The starting design was a 76-residue helical minibinder aimed at a helix-turn-helix protein from Pseudomonadota. All structures were predicted, and the effect of each change was inferred from the modelled interface, not measured.

Target: MLTHRLKEARIRAGLSQERLGILAGIDEATASPRMNQYERGTHAPDFSLACKFAEVLNVPACYFYTVDDELAELTLSWVKLSCADKEKLLAQVKASIT

Starting design: GEMSLDELIDEFFEIYEKFQKGDLTEKDIDEAEKLIKAYKKLLDKSPDDEEERKDYEEDYKFMERAFKKMKKKLKQ

Here is the predicted structure of the unmutated complex.
Amino acid sequence: MLTHRLKEARIRAGLSQERLGILAGIDEATASPRMNQYERGTHAPDFSLACKFAEVLNVPACYFYTVDDELAELTLSWVKLSCADKEKLLAQVKASIT
Amino acid sequence: GEMSLDELIDEFFEIYEKFQKGDLTEKDIDEAEKLIKAYKKLLDKSPDDEEERKDYEEDYKFMERAFKKMKKKLKQ
Repeated sequence: MLTHRLKEARIRAGLSQERLGILAGIDEATASPRMNQYERGTHAPDFSLACKFAEVLNVPACYFYTVDDELAELTLSWVKLSCADKEKLLAQVKASIT
Repeated sequence: GEMSLDELIDEFFEIYEKFQKGDLTEKDIDEAEKLIKAYKKLLDKSPDDEEERKDYEEDYKFMERAFKKMKKKLKQ
């Protein structure tokens, strides 16, 4: 998991490490140091916990695993698009790669 | 040689897990105290980044509070 994306999303949401950990279901007594370990990269959350972070932070879970910055920003934008705009975007992309 | 802040708290968490299971010993308390002292000493001279330092300071507060609970429970 890309630790800088977790930290960026947490800061954008205005959450402390402790608050994010609690909201994601980590035990309140250890939430702060556990979150610091995840953001330092000394421990990786499993995918289930990463999905809980994604839900709390209102980002798609793939955001945490997307190495390319432009693609990562696209994943954040994608979830905000209407169904119609998603269809238009996919059609445009498909036409462009031929 | 010397353990990092991250390594010190990892070792502390191993003792904390013994505490949660009810398997804590006096040797574990002695080791936890050594880890907290080493952590504080290293924290006082690093890290340079203020945001990173604040995160590690919160971890220190956790370790001190957990250590107090461990000592209290062992004496019961």

The binder lay against the target with its first and third helices. Its aromatic Phe13, Tyr16 and Phe62 gathered around the target's Ala29, Thr30 and Pro33, while acidic side chains reached toward polar and basic target residues nearby.

## Candidate 1: Asp10 and Glu52

Asp10→Thr with Glu52→Gln was computed to be strongly unfavorable. Asp10 had hydrogen-bonded to the target's Gln37 and His43, and Glu52 had rested against its Arg40. Both changes removed negative charge, but with no reliable placement for the binder, neither could be singled out.

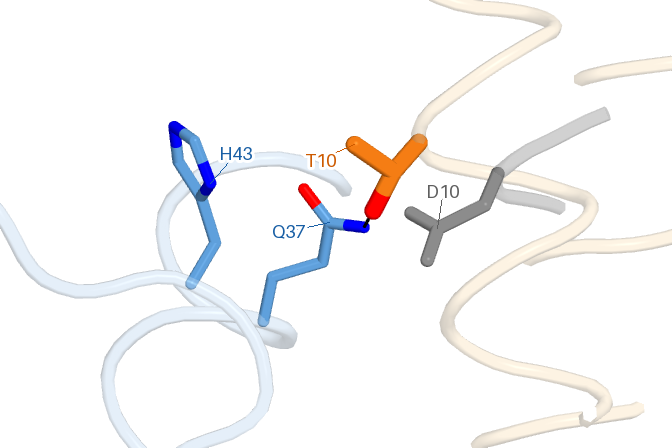
Asp10→Thr beside target Gln37 and His43, with the old side chain gray, the new one orange and target residues blue. Only one of the repeated predictions is pictured each time, with dashes for its possible hydrogen bonds; only those that persist from model to model count as bonds in the text.

## Candidate 2: Tyr16 and Phe62

With Tyr16→Ser and Phe62→Met, the modelled interface deteriorated sharply. Tyr16 had covered the target's Thr30, and Phe62 its Ala29, Thr30 and Pro33. The binder no longer docked convincingly, perhaps because a small hydroxyl and a flexible chain replaced broad rings poorly.

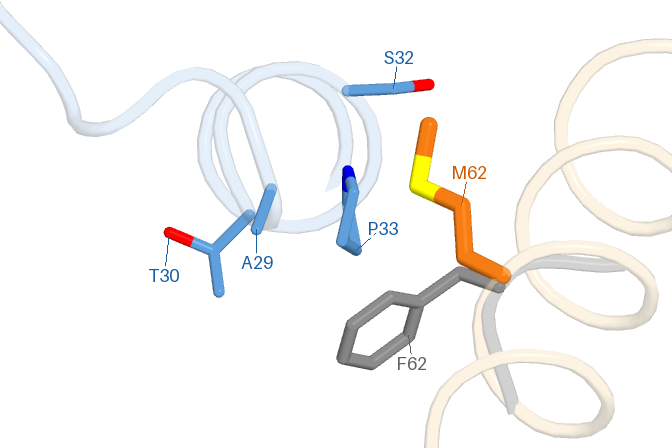
Phe62→Met, overlaid on the earlier pose, near target Ala29, Thr30 and Pro33.

## Candidate 3: Phe13 and Glu51

Phe13→Ala and Glu51→Asp brought a large predicted loss, leaving the pose uncertain. Phe13 had spanned the target's Thr30, Pro33, Arg34 and Gln37, a surface alanine's methyl group could hardly cover. Glu51 had formed a salt bridge with the target's Lys7.

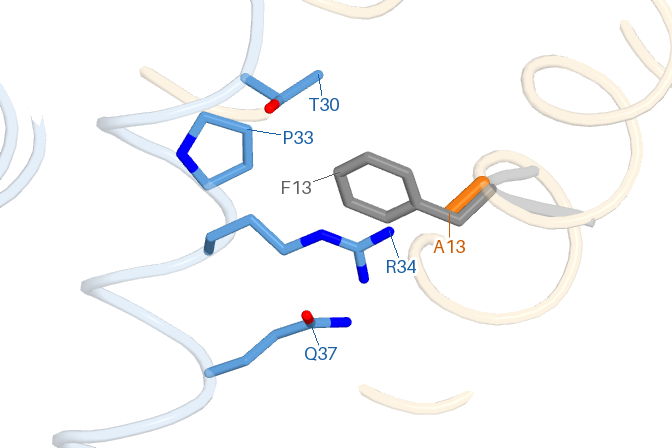
Phe13→Ala, overlaid on the earlier pose, facing target Thr30, Pro33, Arg34 and Gln37.

## Candidate 4: Glu51 and Glu58

Glu51→Asp with Glu58→Ala was computed to be favorable, and became the running best. The shorter Asp51 lost the bridge to target Lys7, while Ala58 only grazed the target's Glu18 and Ser32.

The binder shifted, however. Its Asp6 and Asp10 now engaged target Arg40, and its Asp55 paired with target Arg10. Meanwhile, binder Asp6, Asp10 and Glu17 gave up links to target Thr42, His43 and Arg34, respectively. The new charge pairing may explain the gain. Asp51's presence here also made Phe13→Ala the likelier problem in candidate 3.

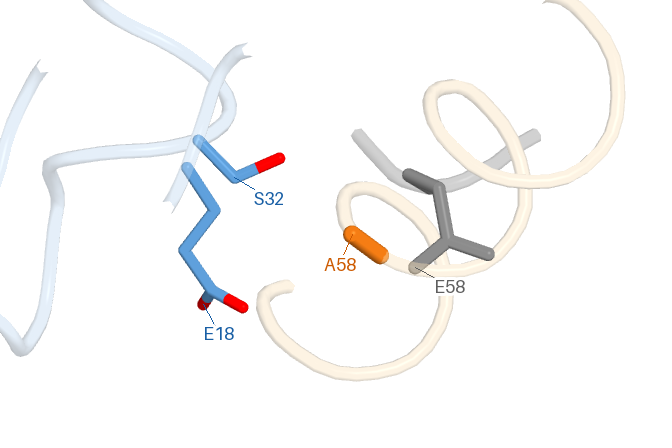
Glu58→Ala near target Glu18 and Ser32.

## Candidate 5: Asp6 and Asp59

A large predicted loss followed Asp6→Ser and Asp59→Pro. Ser6 merely brushed the target, where Asp6 had bonded to its Asn36 and Arg40, and the binder's Asp10 also lost its salt bridge. Pro59 touched target Asn36 but lacked Asp59's hydrogen bonds to Ser32. Having no backbone NH, proline may also have strained the helix.

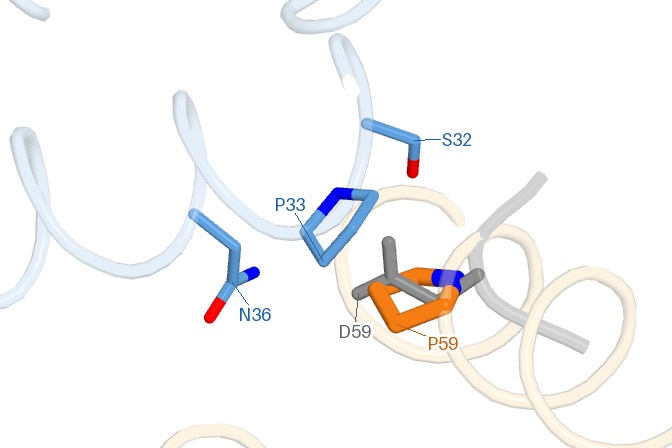
Asp59→Pro beside target Ser32, Pro33 and Asn36.

## Candidate 6: Asp10 and Arg65

The modelled interface deteriorated badly with Asp10→Tyr and Arg65→Pro, and no dependable pose emerged. A bulky ring replaced a salt-bridge partner of target Arg40. Arg65 had only skimmed the target's Glu18, Glu28 and Ala29, but proline there could have disrupted the third helix.

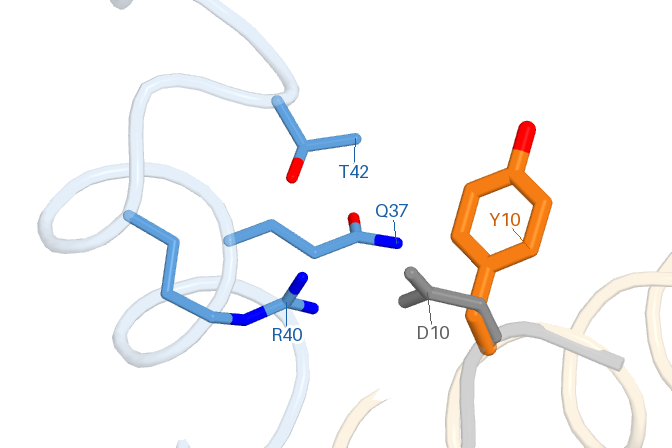
Asp10→Tyr, overlaid on the earlier pose, near target Gln37, Arg40 and Thr42.

## Candidate 7: Tyr16 and Asp59

Pairing Tyr16→Val with Asp59→Thr was computed to be highly unfavorable. The old residues had covered target Thr30 and hydrogen-bonded to target Ser32, respectively. Without a trustworthy pose the cause stayed open, though Tyr16 had again given way to something smaller.

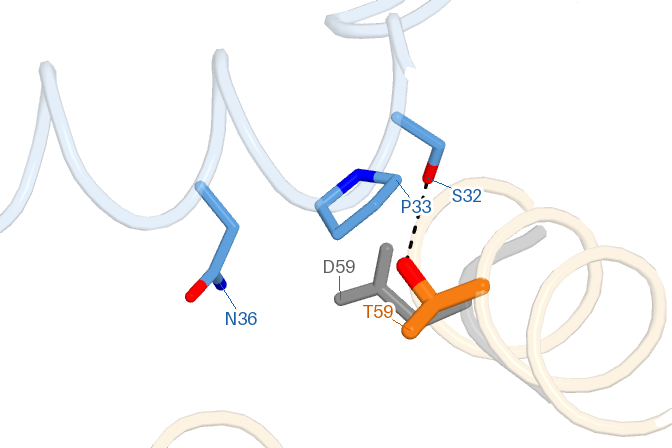
Asp59→Thr near target Ser32, Pro33 and Asn36.

## Candidate 8: Phe62 and Arg65

Phe62→Trp and Arg65→Met left the modelled interface about as good as the running best, and were not kept. Trp62 preserved the contact with target Pro33 and added a hydrogen bond to Ala29's backbone, while Met65 made no lasting contact. The binder shifted, recovering its links to target Thr42, His43 and Arg34 but surrendering the newer ones to Arg40 and Arg10, an apparently even trade.

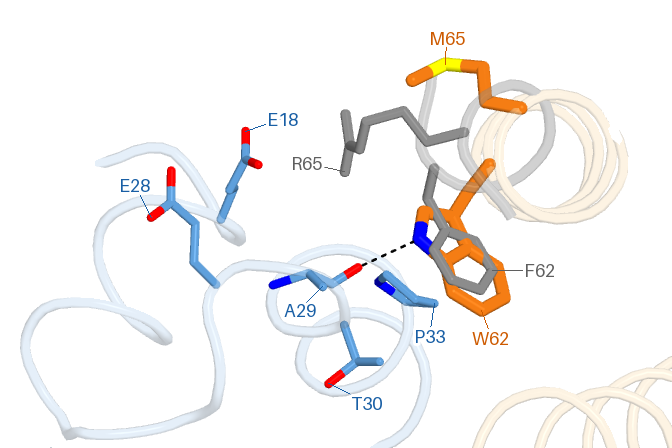
Phe62→Trp and Arg65→Met near target Glu28, Ala29 and Pro33.

## Candidate 9: Glu52 and Asp59

Glu52→Tyr with Asp59→His produced a predicted loss. In the running best, Glu52 formed a salt bridge with target Lys7, which neutral tyrosine could not replace. His59 kept a backbone hydrogen bond to target Ser32 and reached Gln17 and Asn36, and binder Glu17 regained target Arg34. These additions apparently fell short of compensating.

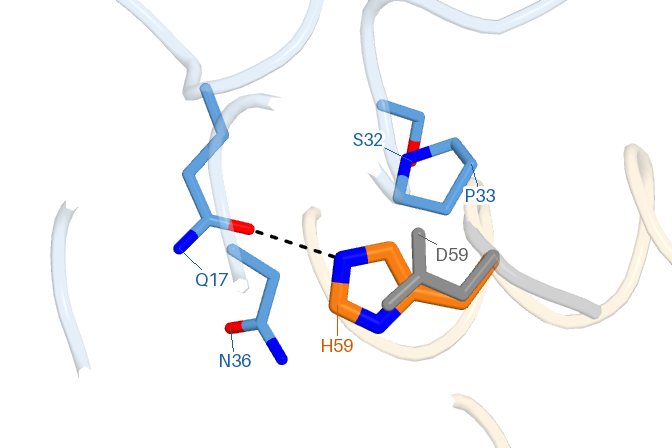
Asp59→His among target Gln17, Ser32, Pro33 and Asn36.

## Candidate 10: Phe13 and Asp59

Under Phe13→Ile and Asp59→Glu, the modelled interface deteriorated severely and the docking became uncertain. Branched isoleucine may have fitted poorly where Phe13 met the target's Pro33, Arg34 and Gln37. Alternatively, glutamate may have been too long for Asp59's place beside target Ser32.

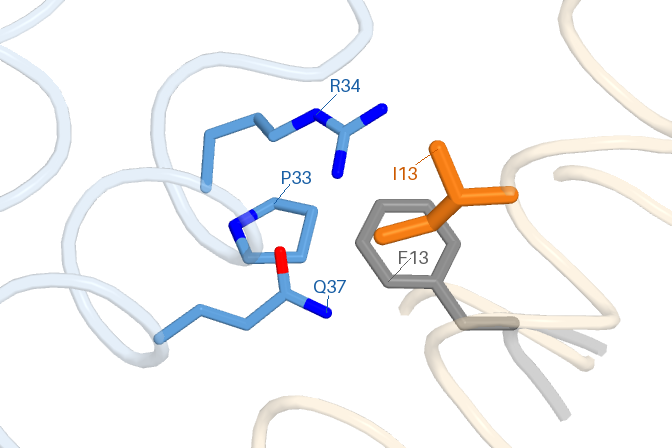
Phe13→Ile facing target Pro33, Arg34 and Gln37.

## Candidate 11: Asp6 and Tyr16

Asp6→Tyr and Tyr16→Thr gave a steep predicted loss, with no credible placement. The first removed the carboxylate bonded to target Asn36 and Arg40, and the second removed the ring over target Thr30. Either could have been responsible.

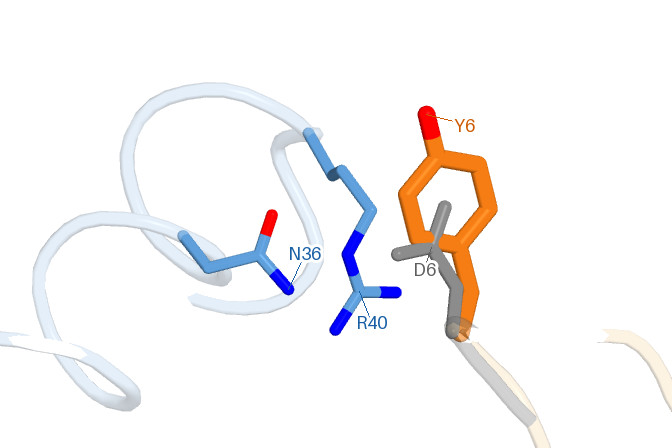
Asp6→Tyr, overlaid on the earlier pose, beside target Asn36 and Arg40.

## Candidate 12: Asp6 and Arg65

Together, Asp6→Gln and Arg65→Asn were computed to be very unfavorable, and the binder found no settled position. Glutamine can hydrogen-bond but cannot form Asp6's salt bridge with target Arg40. Since Arg65 was peripheral and had tolerated methionine, the missing charge at position 6 seemed the likelier cause.

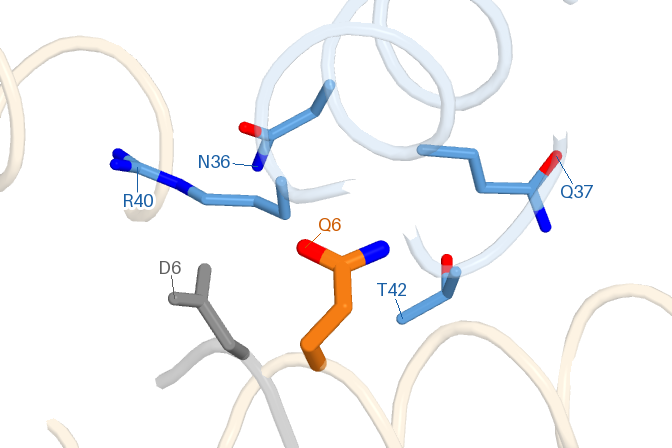
Asp6→Gln near target Asn36, Gln37, Arg40 and Thr42.

## Candidate 13: Asp10 and Asp59

Asp10→Val and Asp59→Val delivered a large predicted gain and became the running best. Val10 exchanged the salt bridge with target Arg40 for contact with Thr42. Val59 retained the backbone hydrogen bond to target Ser32 and nestled against Pro33 and Asn36. The binder's Ile9 and Tyr56 also gained contacts with target Gln37 and Asn36, respectively, although its Asp55 moved near the like-charged target Glu39.

Burying a carboxylate means stripping away its water, so compact nonpolar groups may have suited these sites better. Neither valine was tested alone. Similarly shaped threonine had appeared in losses at both positions, possibly because of its hydroxyl or the accompanying changes.

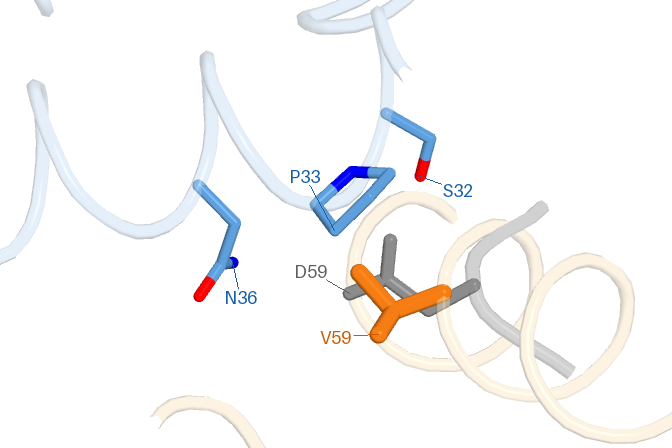
Asp59→Val beside target Ser32, Pro33 and Asn36.

## Candidate 14: Glu52 and Asp55

The combination of Glu52→Asp and Asp55→Asn was computed to be strongly unfavorable, leaving no reliable pose. Glu52 had paired with target Lys7, while Asp55 had bridged to target Arg10 and hydrogen-bonded to Gln17's backbone. One change shortened an acid, and the other neutralized one.

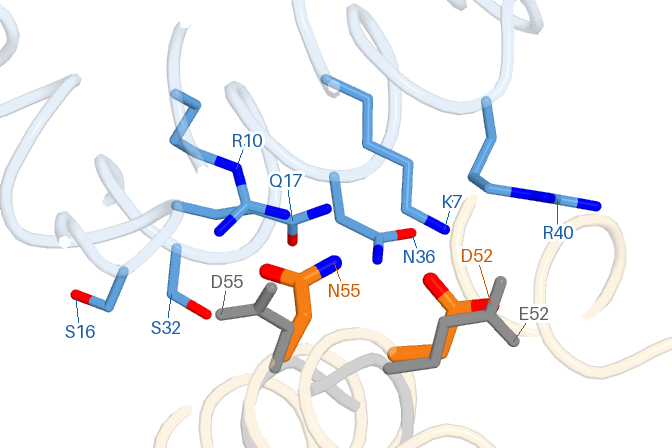
Asp55→Asn and Glu52→Asp, overlaid on the earlier pose, near target Lys7, Arg10 and Gln17.

## Candidate 15: Glu52 and Lys71

Glu52→Asp with Lys71→Val made little predicted difference, so the running best stood. Asp52 still reached target Lys7, and position 71 had no persistent target contact with either side chain. This pointed to Asp55→Asn as the trouble in candidate 14.

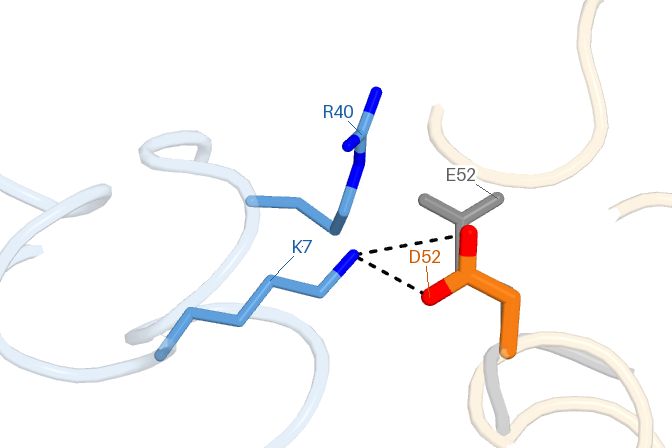
Glu52→Asp near target Lys7 and Arg40.

## Candidate 16: Phe13 and Glu52

The modelled interface held level with Phe13→Met and Glu52→Asp, and neither was adopted. Asp52 again paired with target Lys7. Met13 kept Phe13's contact with target Pro33 but lost Thr30 and Arg34. Binder Phe62 picked up target Thr30 and binder Tyr56 settled against target Arg40, perhaps making up the difference.

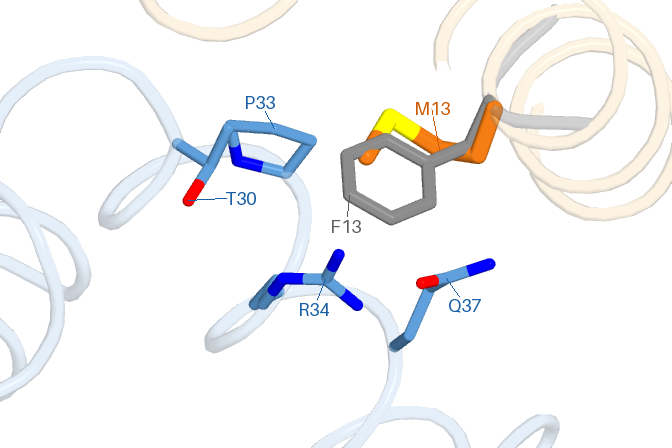
Phe13→Met facing target Thr30, Pro33, Arg34 and Gln37.

## Candidate 17: Glu26 and Asp55

Glu26→Gln and Asp55→Asn led to a heavy predicted loss and an unresolved pose. Glu26, in the binder's second helix, had no regular contact with the target, so suspicion again fell on Asn55. Asp55's salt bridge to target Arg10 apparently outweighed any repulsion from target Glu39.

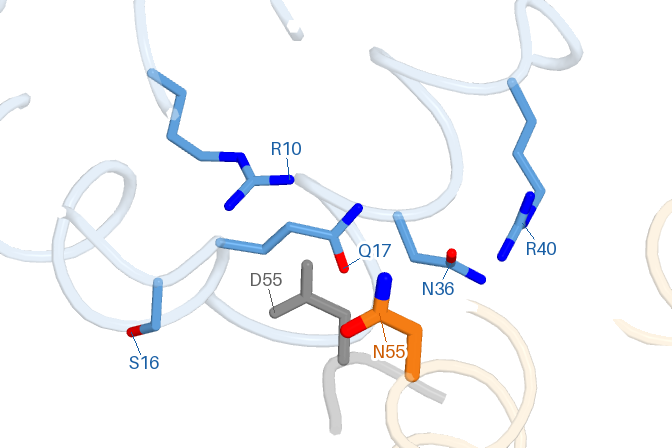
Asp55→Asn near target Arg10, Ser16 and Gln17.

## Candidate 18: Tyr16 and Phe62

With Tyr16→Gln and Phe62→Met, the modelled interface deteriorated drastically, and the binder could not be placed with confidence. As in candidate 2, the rings covering target Ala29, Thr30 and Pro33 were removed together, so their separate contributions remained unknown.

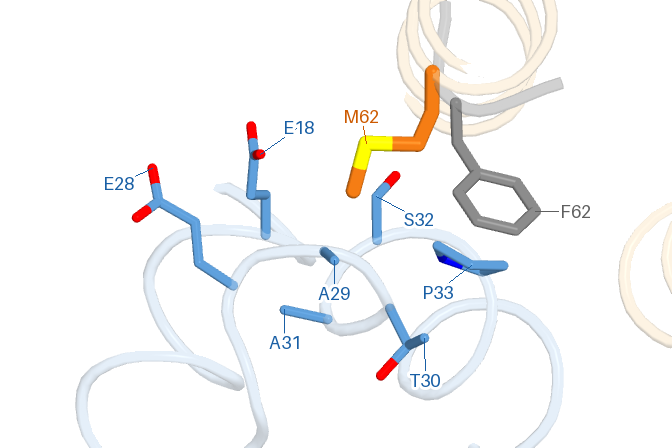
Phe62→Met near target Ala29, Thr30, Ser32 and Pro33.

## Candidate 19: Ile9 and Phe62

Ile9→Asn with Phe62→Tyr was computed to be roughly neutral and was not carried forward. Where Ile9 had leaned on target Gln37, Asn9 hydrogen-bonded to Asn36, Gln37 and the backbone of Pro33. Tyr62 kept target Pro33 but lost Ala29. Binder Ala58 gained a backbone hydrogen bond to target Ser32, while Val59 slipped off Pro33. The added bonds may simply have offset lost packing and the cost of displacing water.

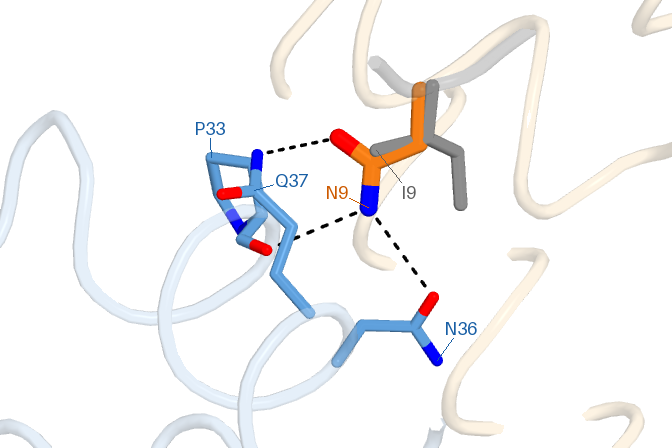
Ile9→Asn beside target Pro33, Asn36 and Gln37.

## What this target wants

The best design was candidate 13, carrying Asp10→Val, Glu51→Asp, Glu58→Ala and Asp59→Val. Its predicted interface was confident and far better than the starting one.

Final design: GEMSLDELIVEFFEIYEKFQKGDLTEKDIDEAEKLIKAYKKLLDKSPDDEDERKDYEAVYKFMERAFKKMKKKLKQ

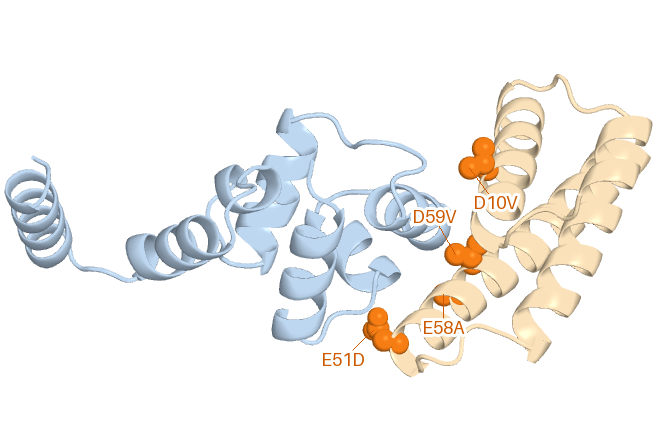
The final complex, with the target pale blue, the binder pale orange and side chains that differ from the start as orange spheres.

The predictions favor broad, largely nonpolar side chains over the target's Ala29, Thr30 and Pro33, supplied by binder Phe13, Tyr16 and Phe62. Methionine was tolerated at 13, as were tryptophan and tyrosine at 62, whereas every candidate replacing Tyr16 lost heavily. Beside this patch, they favor valines at binder positions 10 and 59, against the target's Thr42 and its Pro33 and Asn36, respectively.

They also favor acids facing the target's basic residues: binder Asp6 at Arg40, Asp55 at Arg10, and either glutamate or aspartate at 52 for Lys7. In the final model, binder Asp51 also paired with target Arg10 and touched Ile11.

Since changes always came in pairs, these preferences remain inferences. The predictions argue against neutralizing binder Asp6 or Asp55, shrinking Tyr16, cutting Phe13 down to alanine, or putting proline in the third helix.